# Tuning a minibinder against NusB

The target is the transcription antitermination factor NusB from Phycisphaerae bacteria, or possibly one domain of it. The site combines helices bearing nonpolar and aromatic side chains with neighboring loops, one rich in aspartate.

Target sequence: MKITRNTSRNALTVLYQLDCGATIDDPDLRSSLDHSDDDDRPAGIGEEGERQLGYDLACSIWMQQKEADENIAALTPEWPTHRQPIIDRNLLRMGWFEITTDRTPPKLAINEAVELAREYSTTQSSLFVNGVLDRIYHGDREAVSDELPTPNADVEG

The starting minibinder, 71 residues long: MTLKEIKKIPAYEVKSKEDFKKVMEKLLKGFSEEEKERAEKKAEKMYEKSYLPSHRRFILKILARIFRGKQ

Co-folded model of the target and the binder:
Amino acid sequence: MKITRNTSRNALTVLYQLDCGATIDDPDLRSSLDHSDDDDRPAGIGEEGERQLGYDLACSIWMQQKEADENIAALTPEWPTHRQPIIDRNLLRMGWFEITTDRTPPKLAINEAVELAREYSTTQSSLFVNGVLDRIYHGDREAVSDELPTPNADVEG
Amino acid sequence: MTLKEIKKIPAYEVKSKEDFKKVMEKLLKGFSEEEKERAEKKAEKMYEKSYLPSHRRFILKILARIFRGKQ
């Protein structure tokens, strides 16, 4: 089964809960993907297969989140994981996982993460996500001569 | 409050914690005190991890799916 936009939306939903402290066995993780009457028109197929695959994907990503974060942080020294907006860092984890495990063609994985950043986060988030995942895809064998876009600049202290 | 209504909430209506709590009250109307307490604990943990209004709308969507999807 190929990963779709709906699969990625479902995985992000579960990752957000895990990143906020939900345990892996929390029944809310899977039930948060259940169909509701008011939200029954996904852009693609929001079928049971996409819900289950999204759940399984999120759990797989989460089990490797320490490795994902270490690789991502190495590429973003001014933006370590704890400074990244929560949606943005989970999209980076997802893209890293999909690219690294060869589950998804890298350009598709990057495009999916970028579009979800536009949908759920900000335009600046989508540029940041694109820049980091592009470096992961190319292995960043080139010098880090290009500056990464910054995450959302409307953050206040 | 329905998922459709949550999707239409402008970012400025959830810019503050107080605004977020007002939306949560509408979402939880009619729920048992036990379910309200459970939802509010989850919402607090999720809110503490977000500083962008768009993320707060995402939180409300998640909570609606968990709690209203069971009603």

Every structure and every effect on binding described here comes from computation rather than experiment. Each round makes one replacement in the current lead, the best binder so far.

## Round 1: Gly69Asn

Gly69, in the binder's tail loop, has no steady contact with NusB. Asparagine leaves predicted affinity about the same. It hydrogen-bonds to the backbone of target Asp34 and rests against Ser36, apparently to little benefit, so glycine stays.

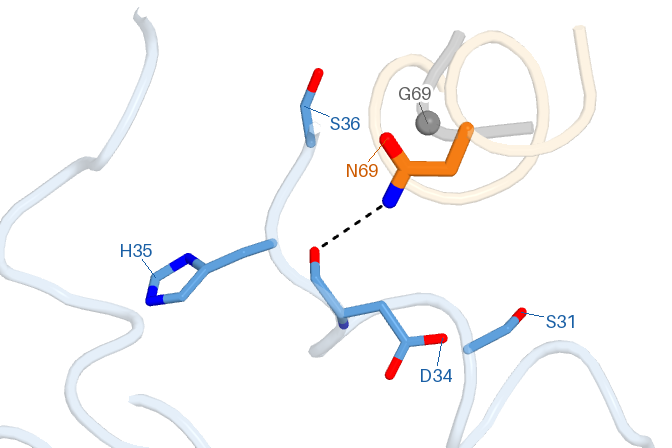
Gly69Asn, with the old residue in gray, the new in orange, and target Ser31, Asp34, His35 and Ser36 in blue. Throughout, dashed lines are the polar contacts of just the one model drawn; the text counts only contacts that most of the models share.

## Round 2: Ile62Leu

From the binder's fifth helix, Ile62 lies against target Thr13, Tyr16 and Gln17. Leucine scores about level and is not adopted. It touches only Gln17, but new salt bridges from binder Lys4 and Lys7 to the target's acidic loop may compensate.

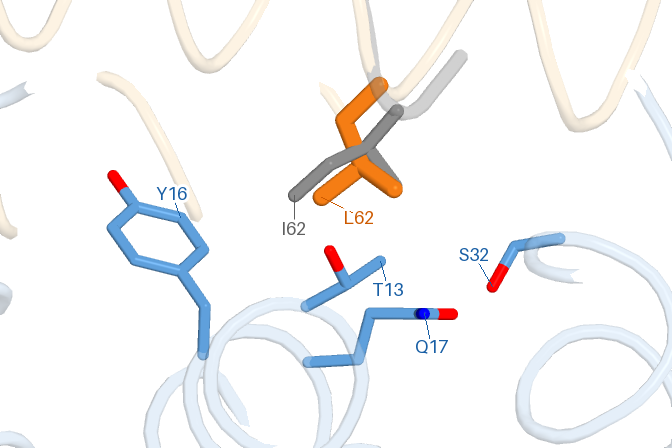
Ile62Leu beside target Thr13, Tyr16, Gln17 and Ser32.

## Round 3: Lys45Arg

Lys45, in the binder's fourth helix, just grazes target Cys20. The ranking hardly moves with arginine, and lysine remains. The new side chain keeps both the positive charge and the marginal contact, which probably explains the tie.

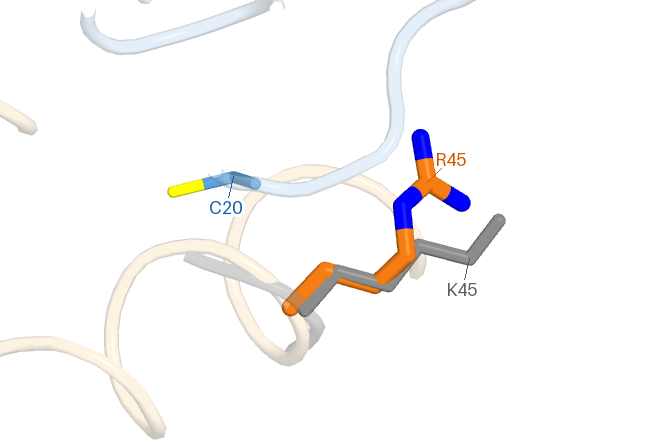
Lys45Arg near target Cys20.

## Round 4: Ala11Leu

Ala11 sits in the binder's second helix, without a lasting target contact. Leucine brings a predicted gain and joins the current lead.

It makes no steady contact either. Elsewhere, binder Ser50 and the backbone of His55 gain hydrogen bonds to target Tyr16, while binder Lys49 leaves target Ile86. The larger side chain may act indirectly, by adjusting the binder's own packing.

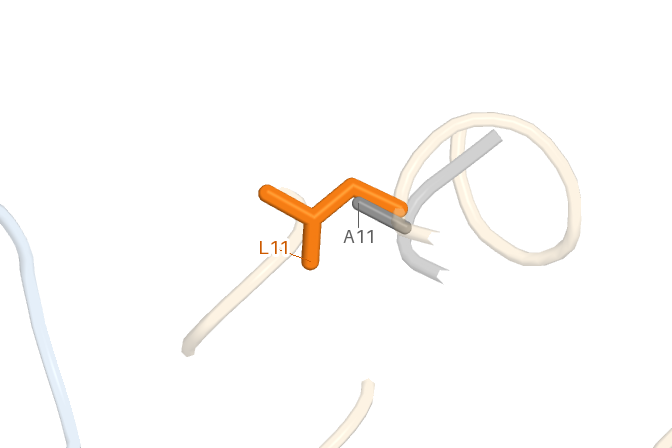
Ala11Leu, with no target residue close enough to draw.

## Round 5: Phe58Ile

Phe58, on the binder's fifth helix, nestles among target Leu12, Thr13, Tyr16, Ile87 and Tyr120. Predicted affinity decreases sharply with isoleucine, so phenylalanine stays. The variant cannot be placed reliably on NusB. Plausibly, a smaller, branched side chain fails to fill the space a flat ring occupies.

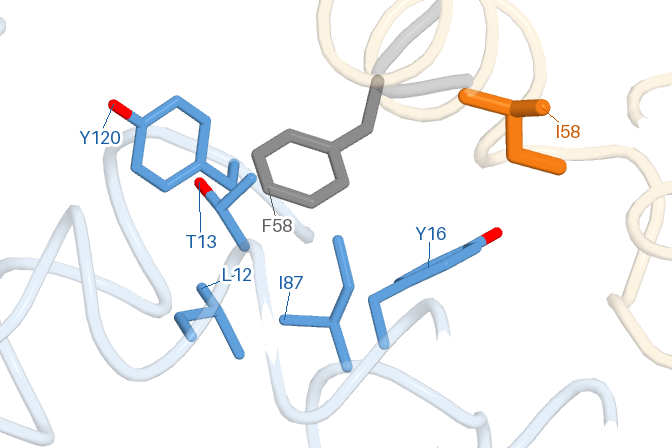
Phe58Ile laid onto the earlier pose, among target Leu12, Thr13, Tyr16, Ile87 and Tyr120.

## Round 6: Leu52Gln

In the loop before the binder's fifth helix, Leu52 touches target Pro85 and Asn152. Glutamine underperforms in silico and is dropped. It keeps Pro85 and hydrogen-bonds to target Ser121, but the Asn152 contact and the recently gained bonds to target Tyr16 disappear. The new polar contact seems not to repay those losses.

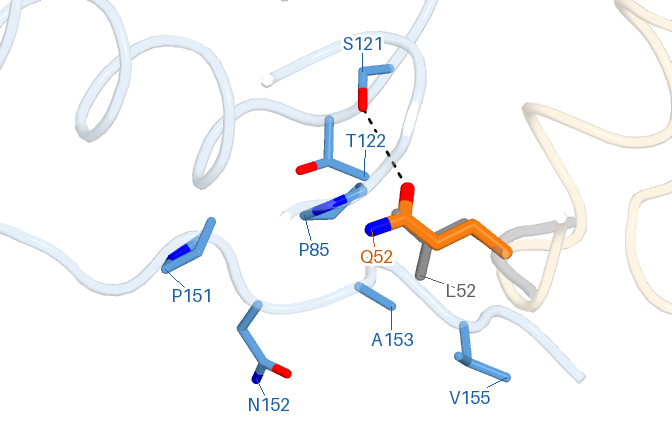
Leu52Gln with target residues including Pro85, Ser121 and Asn152.

## Round 7: Phe58Gln

Binder Phe58, seated among target Leu12, Thr13, Tyr16, Ile87 and Tyr120, now becomes glutamine. The result is a large predicted loss, and the current lead stands. Glutamine reaches only the tyrosines. Together with the isoleucine result, this suggests that the pocket favors the ring's size and shape as well as its nonpolar character.

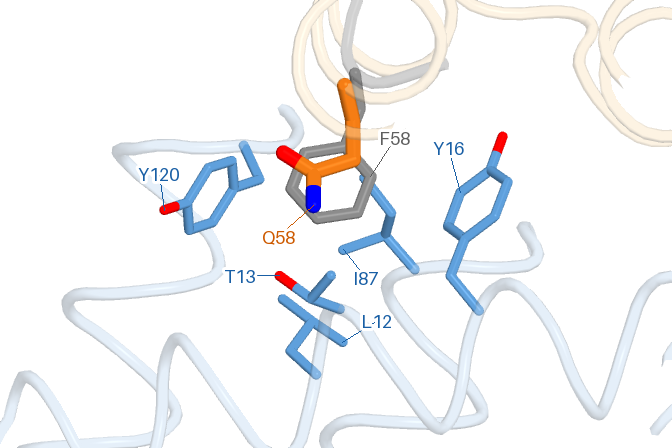
Phe58Gln among target Leu12, Thr13, Tyr16, Ile87 and Tyr120.

## Round 8: Gly69His

In the current lead, tail residue Gly69 brushes target His35. Histidine ranks about equal and is not retained. It finds no steady partner, consistent with a position that contributes little to the interface.

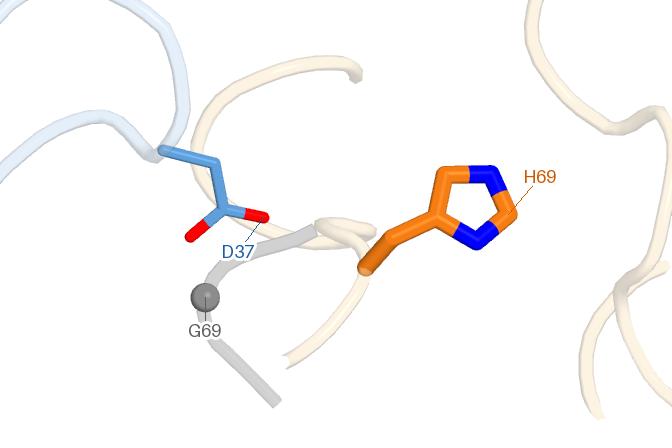
Gly69His near target Asp37, with the old binder laid onto the new pose.

## Round 9: Tyr51Asp

The binder's loop residue Tyr51 leans on target Pro85. Aspartate scores far below the current lead and is discarded. No dependable pose emerges, so any explanation is tentative: aromatic rings pack well on proline, and a short, charged side chain would be a poor substitute.

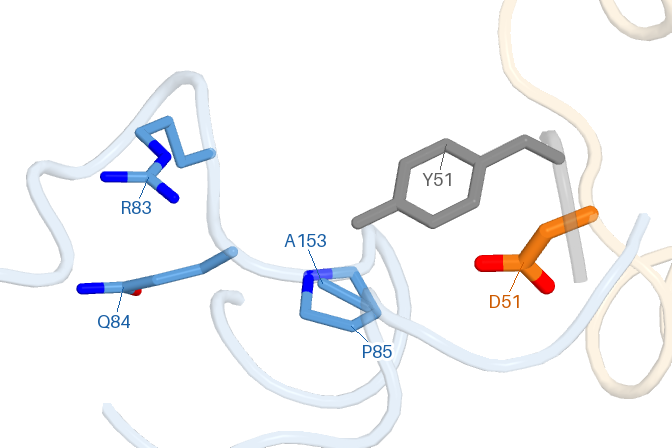
Tyr51Asp laid onto the earlier pose, near target Arg83, Gln84, Pro85 and Ala153.

## Round 10: Arg65Lys

Arg65, on the binder's fifth helix, hydrogen-bonds to target Asn10 and the Ser32 backbone, and lies against target Ser32 and Ile45. With lysine, predicted affinity increases, and this variant becomes the current lead.

Lysine still touches Ser32, hydrogen-bonds to the backbone of target His35, and forms a salt bridge with Asp37. Binder Lys61 also gains a salt bridge to Asp37 and a hydrogen bond to target Tyr120. Since the charge is unchanged, the benefit likely comes from placing it better against the acidic loop.

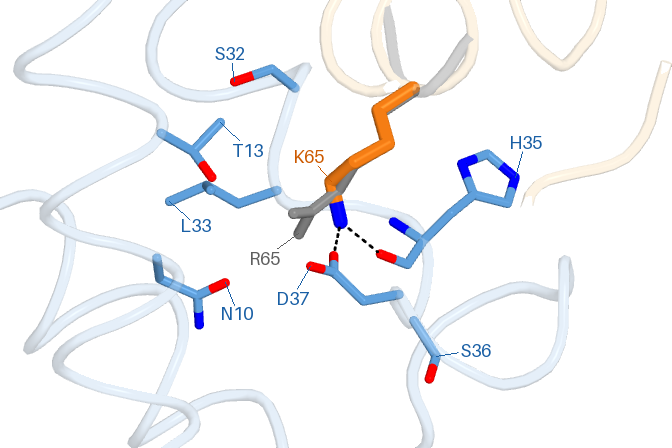
Arg65Lys with target residues including Asn10, Ser32, His35 and Asp37.

## Round 11: Ile66Asn

Ile66, late in the binder's fifth helix, rests on target Asp28 and Ser32. Asparagine ranks far worse and is rejected. It keeps both contacts and adds a hydrogen bond to the Ser32 backbone, yet binder Lys42 loses its salt bridges to target Asp26 and Asp28, meeting Gln17 instead. Isoleucine's nonpolar bulk may help keep this region aligned.

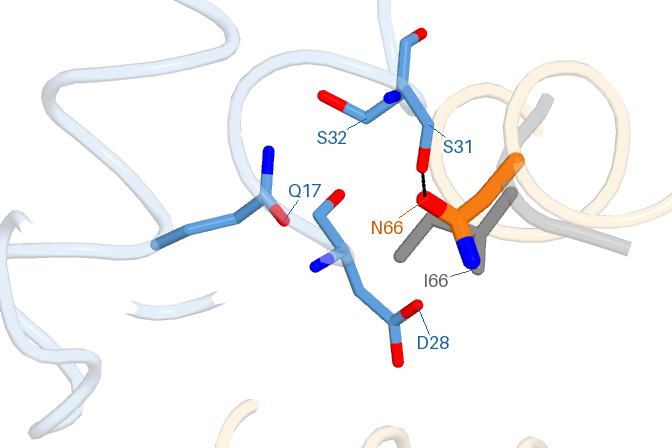
Ile66Asn beside target Gln17, Asp28, Ser31 and Ser32.

## Round 12: Lys4Gly

Lys4, in the binder's first helix, skims target Asp38 and Asp39. Glycine produces no clear predicted change, so lysine stays. Only a faint touch on Asp39 remains, and binder Arg68 leaves target His35. Mere proximity to acidic residues apparently earns this lysine little.

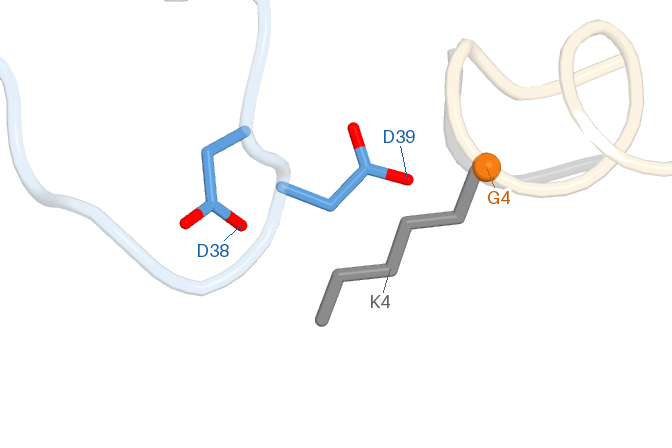
Lys4Gly near target Asp38 and Asp39.

## Round 13: Lys7Val

Also in the binder's first helix, Lys7 has no persistent target partner. Valine causes a steep predicted loss and is set aside. It has no steady contact either, but binder Lys65 loses its salt bridge to target Asp37, and packing on target Ile86 and Tyr120 thins. Valine's low helix propensity might be responsible, though the contacts leave the cause open.

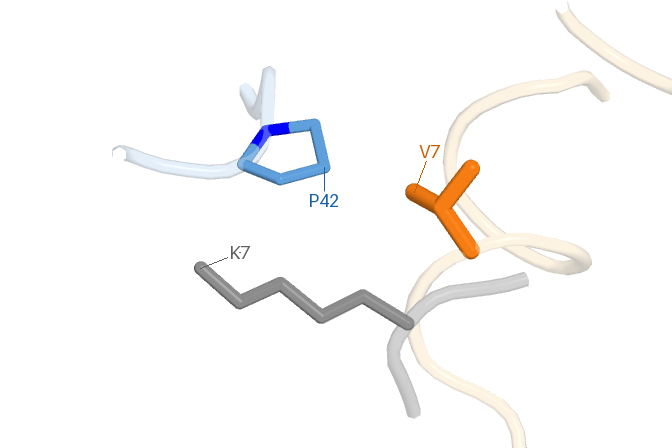
Lys7Val near target Pro42, with the old binder laid onto the new pose.

## Round 14: Ile62Met

In the current lead's fifth helix, Ile62 contacts target Tyr16 and Gln17. Methionine underperforms by a wide margin in silico, so isoleucine remains. It additionally reaches target Thr13, but the binder shifts, pulling its Leu52 off target Pro85 and its Ser54 off target Ser121. Because leucine was tolerated earlier, the longer chain may be the problem.

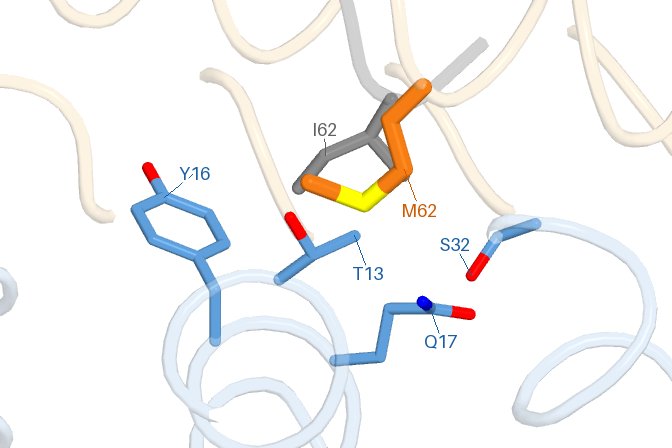
Ile62Met beside target Thr13, Tyr16, Gln17 and Ser32.

## Round 15: Ile66Val

Binder Ile66, lying against target Asp28 and Ser32, is shortened by one carbon. Predicted affinity decreases greatly, and the replacement is dropped. Valine keeps the same neighbors, but the pose moves and binder His55 loses touch with target Ile86 and Ser121. As with asparagine, a smaller side chain seems unable to preserve the wider fit.

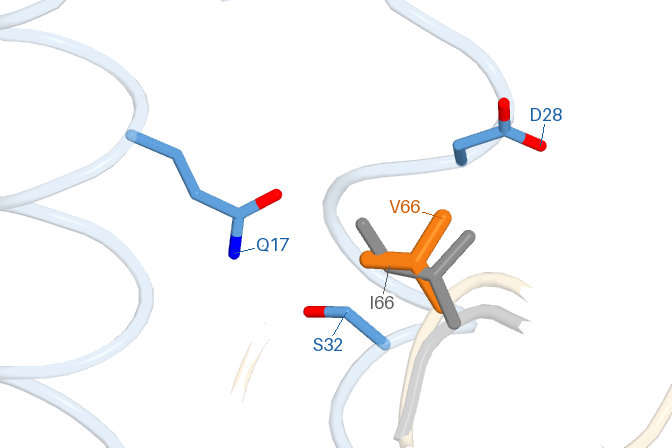
Ile66Val beside target Gln17, Asp28 and Ser32.

## Round 16: Ser54Val

Ser54, early in the binder's fifth helix, touches target Ser121 and hydrogen-bonds to the backbone there and at Tyr120. Valine scores on a par with the current lead and is not taken up. It retains the Ser121 contact without those bonds, suggesting that they add little or that nonpolar packing offsets their loss.

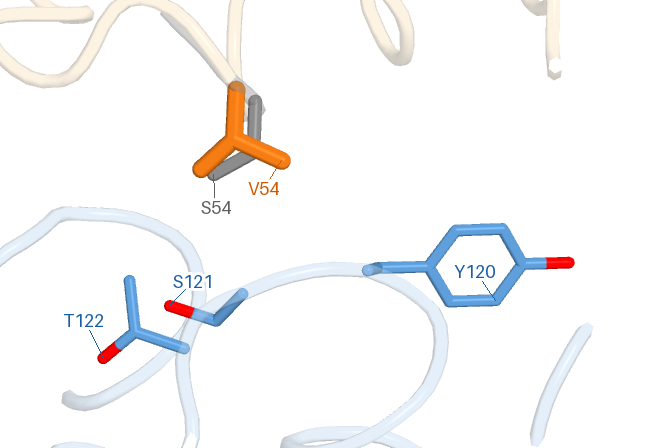
Ser54Val beside target Tyr120, Ser121 and Thr122.

## The resulting design: Ala11Leu + Arg65Lys

The best design carries Ala11Leu + Arg65Lys and ranks far better than the start in silico.

Its sequence: MTLKEIKKIPLYEVKSKEDFKKVMEKLLKGFSEEEKERAEKKAEKMYEKSYLPSHRRFILKILAKIFRGKQ

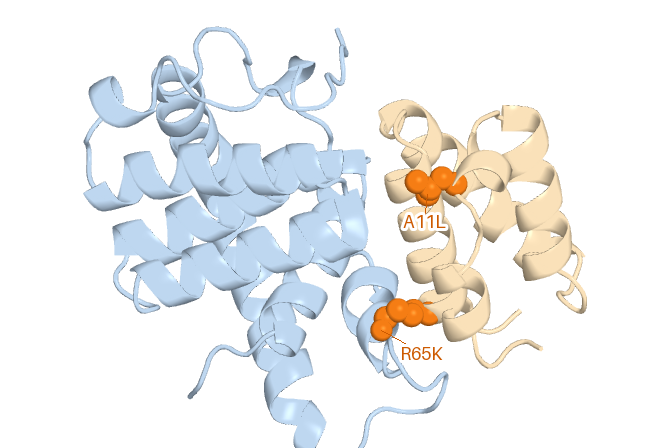
The final complex, with NusB in pale blue, the binder in pale orange, and its Leu11 and Lys65 side chains as orange spheres.

## What NusB wants from a binder

The predictions favor an interface built around the binder's fifth helix. Aromatic Phe58 fills the pocket lined by target Tyr16, Ile87 and Tyr120, while binder His55 meets target Pro85 and Ser121. Binder position 62 suits isoleucine or leucine, and position 66 prefers isoleucine's full bulk. In the preceding binder loop, aromatic Tyr51 and nonpolar Leu52 beat the polar alternatives tried.

Around this core, the models favor well-placed positive charges: binder Arg38 and Lys42 at target Asp28, and binder Lys61 and Lys65 at target Asp37. Binder Leu11 and Lys7 are preferred despite lacking steady target contacts, whereas positions 4, 45, 54 and 69 tolerate the replacements tested.

The predictions argue against removing the binder's rings at 51 or 58, making 52 polar, lengthening 62, shrinking 66 or putting valine at 7. They also discourage adding a local contact at the cost of the fit elsewhere.